Researcher: I have an 80-residue minibinder against a DUF3277 family protein.

Starting design: DDRKKYENEARQLYAQMIRIIAKLFKLKKKKDKDDDDKKELRDLKEQLSSAMDDLTKLSKKFDIKEMEEFFTEVYDIIMQ

Target: MGKIKTYNPKEVTVAFGNHIVTGYADDSFITIDPNGDGVTKKVGCDGEIVRSISPDDTYIVKITVLQTSDTNSFLQERFAEDRQTGNGMFPILIKDLKGGMVFSTDAAWPIKPASRGFGKESTNREWELHTGSGNLTE

Folding the sequences together gives this model.
């Protein structure tokens, strides 16, 4: 299993479905966790949706954007749709500008509303996305 | 307005291409591909090639050069 990979937002392009991520927080990082420890198996009781995903080849993607970023509206809408209908998933494609890194998955979703930063960075919004099967090539 | 029309076309094309690319990467790393897998791989490559042609045509009408370069680089990697 690979290590958590960290990328400078200025060095990559991140696409969530038809949305290109913009408005990154200063000094933030994009992280891609290729570790199976991030398996998003929801064990549901009455009324909960249970989603079972193979622990191999799944990923956790984290980004941090400013509260003014259009990415917040995109992800909030996807999260709400997914909770309402189960159909809020979207594909991810990430490519570094100068290397050969490509990350791809055909299914990703935010697991919760964005986290707010504390103190002077309270204008930041951190999104944690879990994925189904993905591929990270370097 | 033609700009809004082209922007919508670009966004639809991006989403289509990203889904094709994700399926291609998943299929290329699969061990022991059967005949159906090989046919699907061939079909997805044809679909991606066609989408790249559409993207190139759109880039002549609407400024999407950065995204065209992005997809071209991924295309070159995945079509090897």

How does the binder sit?

Modeller: Helices 1 and 3 lie across the target's strands and neighbouring loops. On helix 1, Ile18 meets target Ala15, Pro91 and Leu93, Ala22 faces target Thr105 and Asp106, and Phe25 rests on target Val102 and Asn135. On helix 3, Met67 touches target Ile20, while Phe70, Phe71 and Val74 gather around target Leu93. All structures and outcomes here are computed, and would need confirming by experiment.

Researcher: Is the F70L, F71M variant worth synthesizing if my goal is tighter binding?

Modeller: Likely yes: predicted binding improves, making it the current lead. Leu70 keeps the old ring's contacts with target Thr13, Leu93 and Lys95, and Met71 stays on target Leu93. Binder Tyr14 gains contact with target Asn18, while binder Lys29 loses its salt bridge to target Asp57. Slimmer hydrophobic side chains may settle better on these strands, though neither mutation can be credited alone.

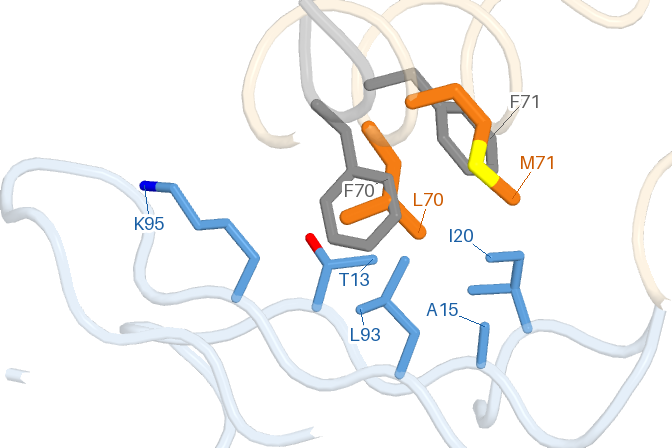
F70L and F71M near target Thr13, Leu93 and Lys95, with old side chains gray, new ones orange and target residues blue. Dashes in these pictures mark polar contacts in a single prediction; only those that persist from model to model count as bonds in the text.

Researcher: Tighter or looser binding after R11Q?

Modeller: Looser, by prediction, so Arg11 stays. This helix 1 arginine leans on target Asn18, whereas glutamine finds no lasting partner, perhaps because it is too short to reach that loop.

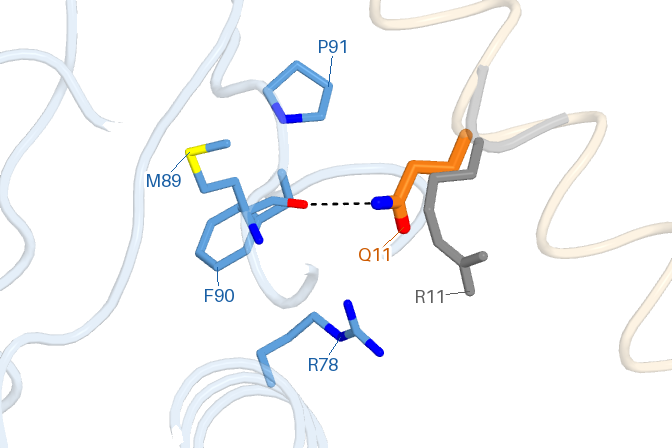
R11Q, with the old binder laid onto the new pose, near target Arg78, Phe90 and Pro91.

Researcher: In what direction, if any, would A22L with E66Y move binding?

Modeller: Sharply downward in the prediction. Binder Ala22 sits against target Ser104, Thr105 and Asp106, and Glu66 on helix 3 touches target Ile20. The variant has no reliable placement. Leucine may be too bulky and greasy for that polar patch, but the tyrosine could also contribute.

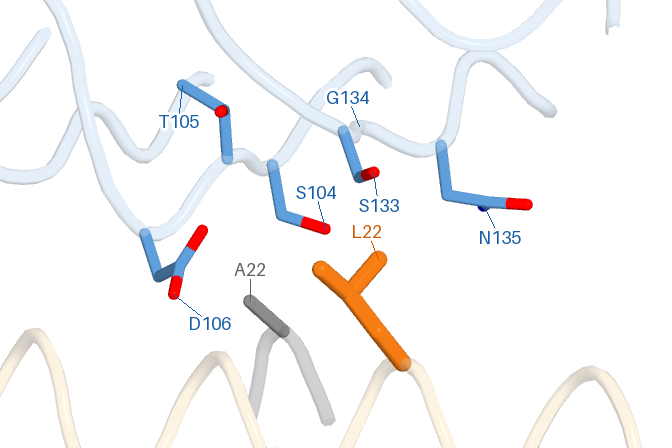
A22L beside target Ser104, Thr105 and Asp106.

Researcher: Tell me if K29H compromises binding.

Modeller: Yes, predicted binding is badly compromised. Lys29 on helix 1 hydrogen-bonds to target Asn135, and with histidine the binder's position becomes uncertain. A short, stiff ring probably cannot match lysine's reach.

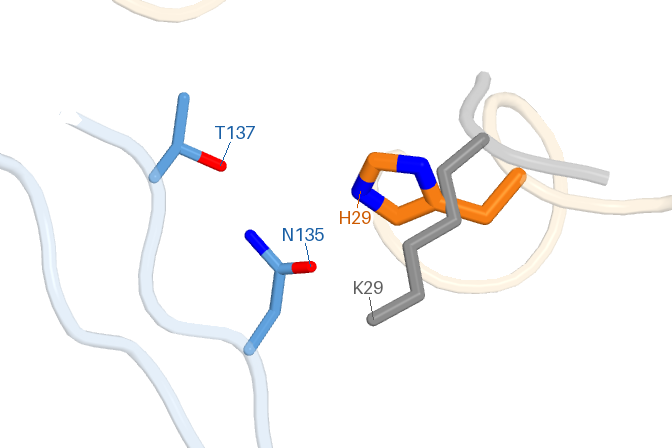
K29H laid onto the earlier pose, beside target Asn135 and Thr137.

Researcher: Is I18A with F25Y worth making?

Modeller: No, it is predicted to bind far worse, with no convincing complex. Binder Ile18 contacts target Gly17, Pro91 and Leu93, and binder Phe25 covers target Val102 and Asn135. Alanine removes hydrophobic bulk and tyrosine adds a hydroxyl to accommodate; this round cannot separate their effects.

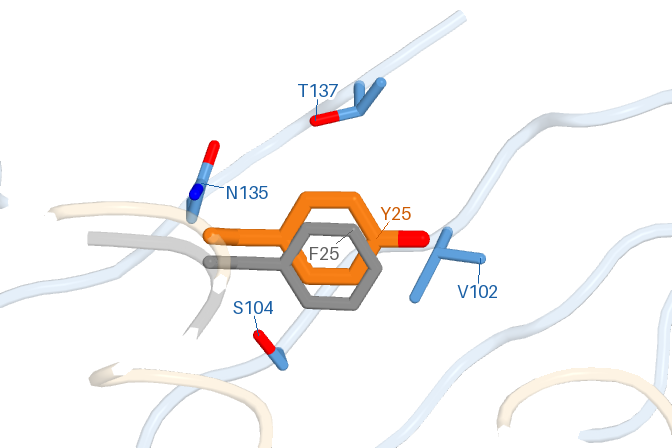
F25Y near target Val102, Ser104 and Asn135.

Researcher: Tighter or looser after F25D alone?

Modeller: Much looser in the model, which no longer places the binder reliably. Aspartate removes the ring lying on target Val102 and Asn135, and a charge is probably costly beside the nonpolar valine.

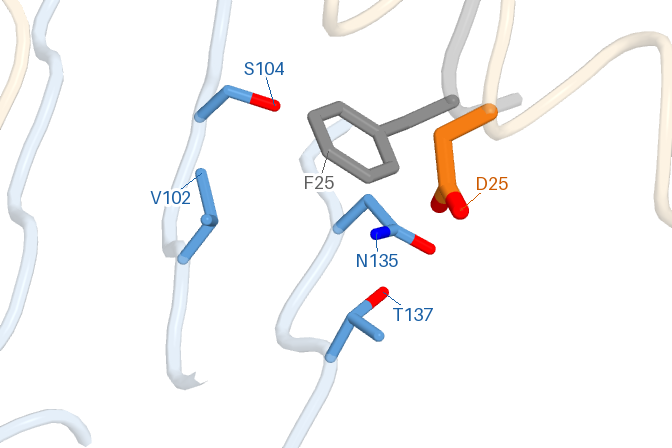
F25D laid onto the earlier pose, beside target Val102 and Asn135.

Researcher: Which way would K26Y, M67Q and L70Y together move binding?

Modeller: Steeply downward, as modelled. In the current lead, Lys26 hydrogen-bonds to target Ser133, Met67 touches target Asn18 and Ile20, and Leu70 meets target Thr13, Leu93 and Lys95. The variant gives no trustworthy structure, so the lost amine, the more polar glutamine and the larger ring at 70 all remain suspects.

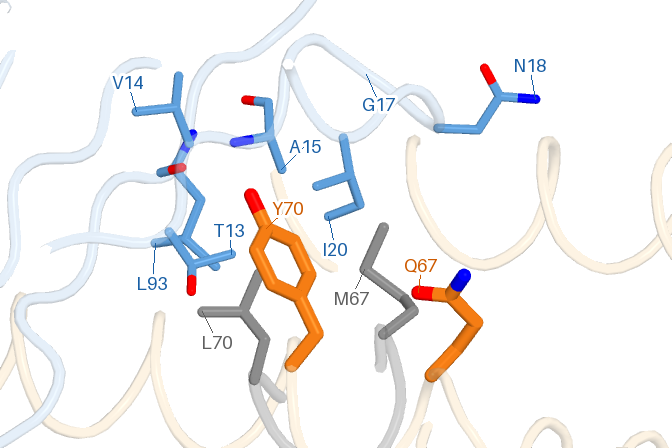
L70Y and M67Q laid onto the earlier pose, near target Thr13, Asn18, Ile20 and Leu93.

Researcher: Does A15N compromise binding?

Modeller: It doesn't; it strengthens predicted binding and joins the current lead. Ala15 on helix 1 only grazes target Pro91, while asparagine rests against it. Binder Arg19 also gains a hydrogen bond to the backbone of target Asp106. The longer side chain seems to close a small gap.

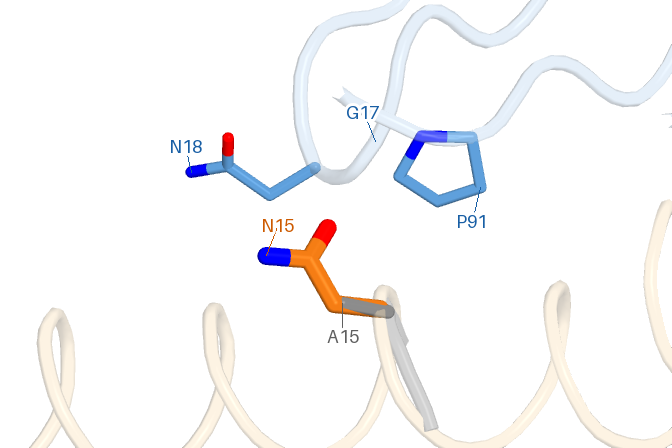
A15N beside target Gly17, Asn18 and Pro91.

Researcher: Would R11Y, I18W and I77Y together be worth synthesizing?

Modeller: No, expected binding is far worse, and no clear arrangement emerges. Binder Arg11 touches target Asn18, binder Ile77 touches target Lys95, and binder Ile18 nestles among target Gly17, Pro91, Ile92 and Leu93. Tryptophan may overfill that space, although any of the three could be responsible.

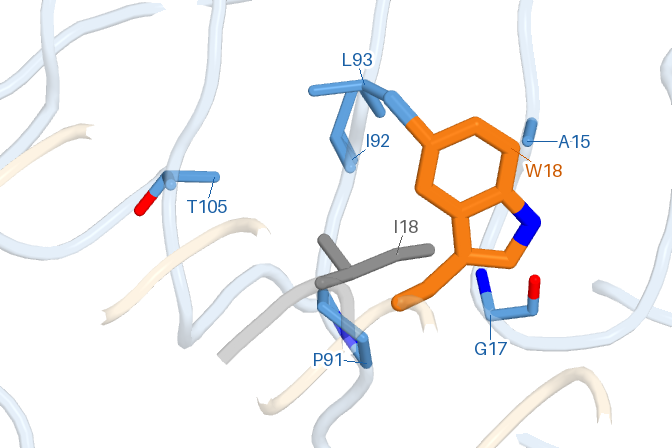
I18W among target Gly17, Pro91, Ile92 and Leu93.

Researcher: Tighter or looser with V74A?

Modeller: Far looser, by prediction. Val74 on helix 3 spans target Leu93, Lys95 and Val102, and the alanine variant does not dock convincingly. Removing two methyl groups probably leaves a hollow over this hydrophobic patch.

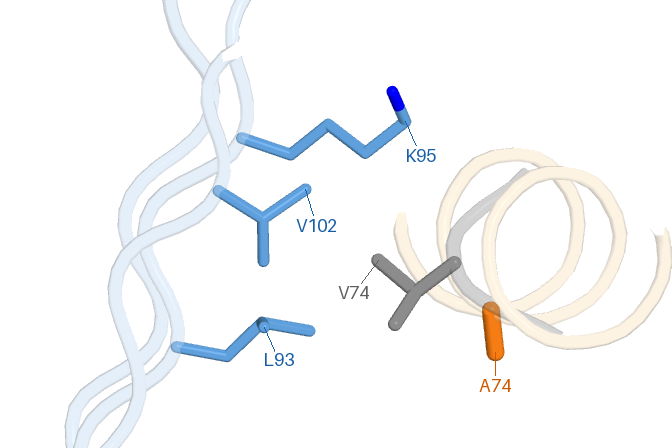
V74A facing target Leu93, Lys95 and Val102.

Researcher: Where would Y14H with L70F take binding?

Modeller: A long way down in the model. Binder His14 still touches target Asn18, and Phe70 keeps leucine's partners while adding target Ala15. However, helix 1 loses contacts with target Pro91, Ile92 and Ser104. Either mutation may disturb how that helix sits, so a local gain need not help the whole interface.

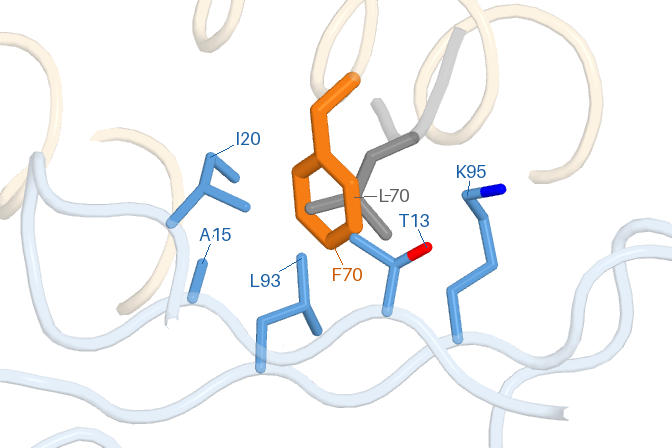
L70F near target Thr13, Ala15, Leu93 and Lys95.

Researcher: Tell me if combining Q12I, Y14M and I20L compromises binding.

Modeller: Yes, severely, in a prediction that leaves the pose unresolved. Of these helix 1 residues, only Tyr14 has a consistent partner, target Asn18. Losing its ring is a plausible cause, but indirect effects from the other two cannot be excluded.

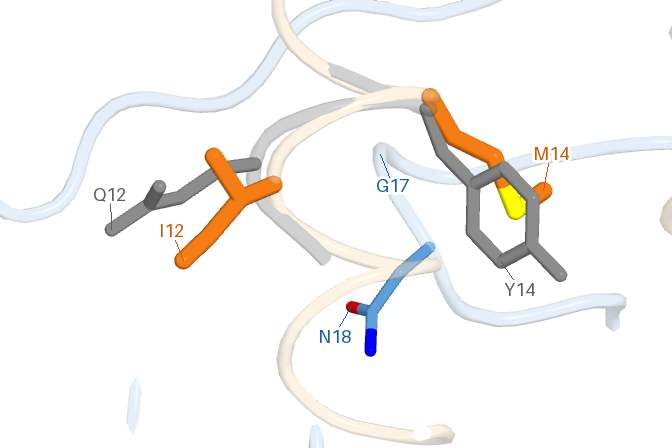
Y14M and Q12I laid onto the earlier pose, with target Gly17 and Asn18.

Researcher: Is the K23R, M71F, E73M variant worth making?

Modeller: No, it is expected to bind much worse and has no dependable pose. Binder Lys23 only brushes target Asp106, but binder Met71 contacts target Leu93 and binder Glu73 forms a salt bridge with target Lys95. Losing that charge pair or restoring the bulky ring could each hurt.

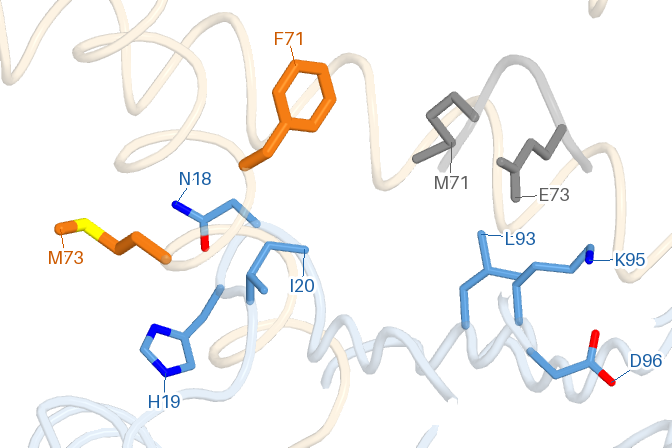
M71F and E73M laid onto the earlier pose, near target Ile20, Leu93 and Lys95.

Researcher: Tighter or looser after M67N?

Modeller: Much looser, as computed, with the binder's placement in doubt. Met67 on helix 3 lies against target Asn18 and Ile20. Shorter, polar asparagine is probably a poor cover for that isoleucine.

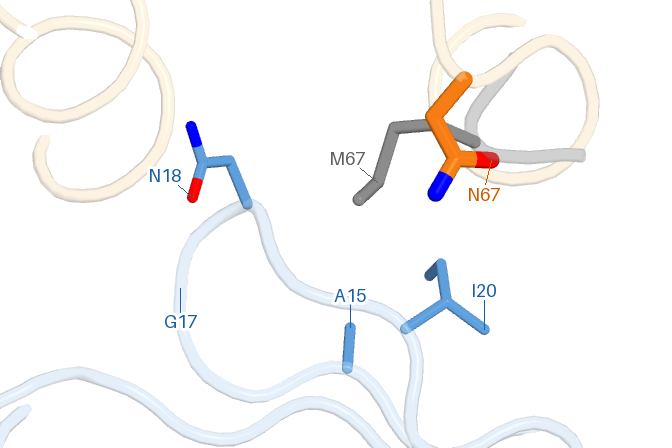
M67N beside target Asn18 and Ile20.

Researcher: In what direction would A10H, A22N and D32K move binding?

Modeller: Upward in the prediction, and all three enter the current lead. Where alanine simply touched the surface, binder Asn22 hydrogen-bonds to target Ser104 and Asp106 and to the backbone of target Ser133 and Asn135. Binder His10 adds a hydrogen bond to target Asn18, which Ala10 did not reach, while loop position 32 stays off the interface. Binder Lys26 also gains a salt bridge to target Asp57. The new polar network probably helps, though this round isolates no single mutation.

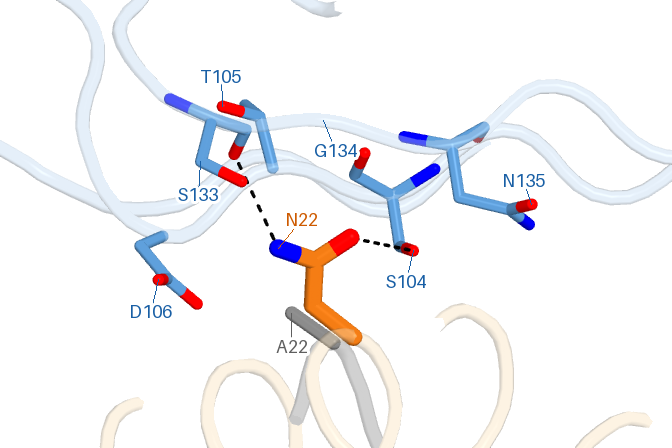
A22N among target Ser104, Asp106, Ser133 and Asn135.

Researcher: Does N22S compromise binding?

Modeller: Yes, predicted binding falls steeply. Serine keeps the hydrogen bond to target Asp106 but loses those to Ser104, Ser133 and Asn135. Binder Lys26 and Lys29 also lose bonds to the target's backbone. Polarity alone seems insufficient: asparagine's longer amide can bridge both sides of this site.

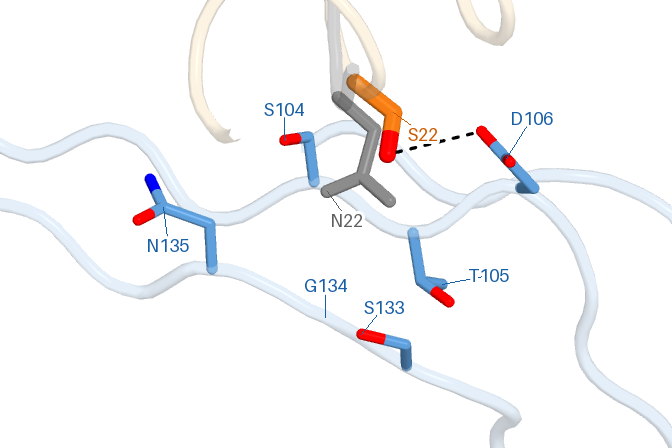
N22S beside target Ser104, Thr105 and Asp106.

Researcher: Is F25Y on its own worth synthesizing?

Modeller: No, modelled binding is far worse. The binder shifts, and the ring leaves target Val102 and Thr137 for Met101 while still touching Asn135. Binder Asn22 loses its bonds to the target's backbone. One added hydroxyl apparently dislodges both the ring and the neighbouring network.

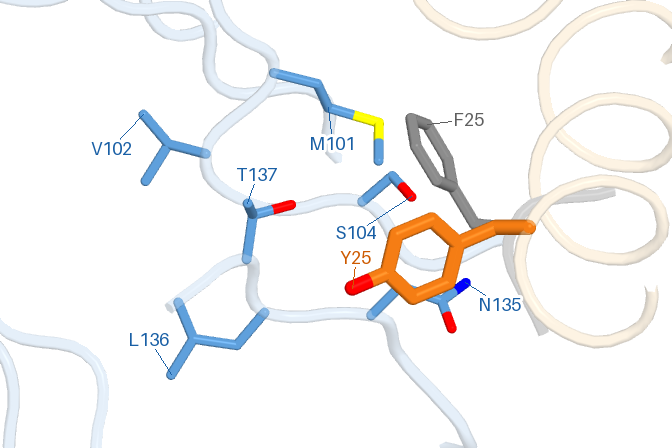
F25Y near target Met101, Val102, Asn135 and Thr137.

Researcher: Tighter or looser with M67P?

Modeller: Far looser by prediction, without a credible docking. Like asparagine, proline lacks methionine's reach toward target Asn18 and Ile20. It also has no backbone amide hydrogen and may distort helix 3.

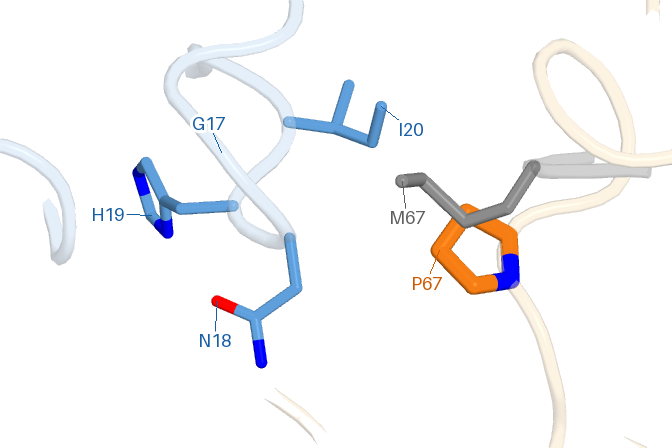
M67P beside target Asn18, His19 and Ile20.

Researcher: Which way, if any, would I20M move binding?

Modeller: Upward, as modelled, so it joins the current lead. Neither isoleucine nor methionine at this helix 1 position stays in touch with the target, so the contacts do not explain the gain.

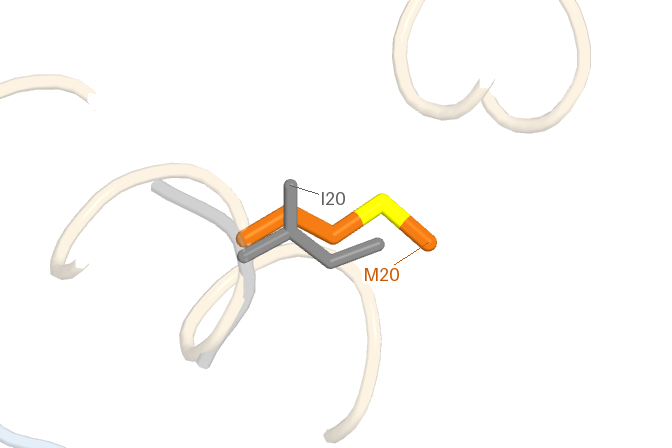
I20M on the binder, with no target residue close enough to draw.

Researcher: Which design is best overall?

Modeller: The one carrying A10H, A15N, I20M, A22N, D32K, F70L and F71M. It is predicted to bind far better than the start, with a confidently modelled interface.

Final design: DDRKKYENEHRQLYNQMIRMINKLFKLKKKKKKDDDDKKELRDLKEQLSSAMDDLTKLSKKFDIKEMEELMTEVYDIIMQ

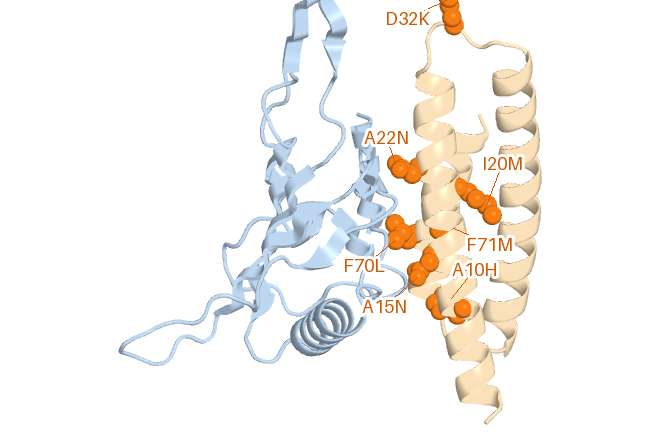
The final complex, with the target pale blue, the binder pale orange and side chains that differ from the start as orange spheres.

Researcher: What does this target want from a binder?

Modeller: The predictions favor a closely fitted hydrophobic centre over target Leu93 and Val102. On the binder, that means phenylalanine at 25 and valine at 74, with methionine at 67 covering target Ile20. Isoleucine at 18, leucine at 70 and methionine at 71 also look suitable, though their evidence comes from combined mutations.

Around that centre, they favor polar side chains with enough reach. Binder Asn22 links target Ser104 and Asp106 to the backbone of Ser133 and Asn135, supported by binder Lys26 and Lys29. Binder Asn15 meets target Pro91, while binder His10, Arg11 and Tyr14 surround target Asn18.

They disfavor a hydroxyl or negative charge at binder position 25, alanine at 74, asparagine or proline at 67, and shorter replacements for Arg11, Asn22 or Lys29. Adding bulky rings at 18, 70 or 71, or leucine at 22, also looks risky, although each appears only alongside other changes.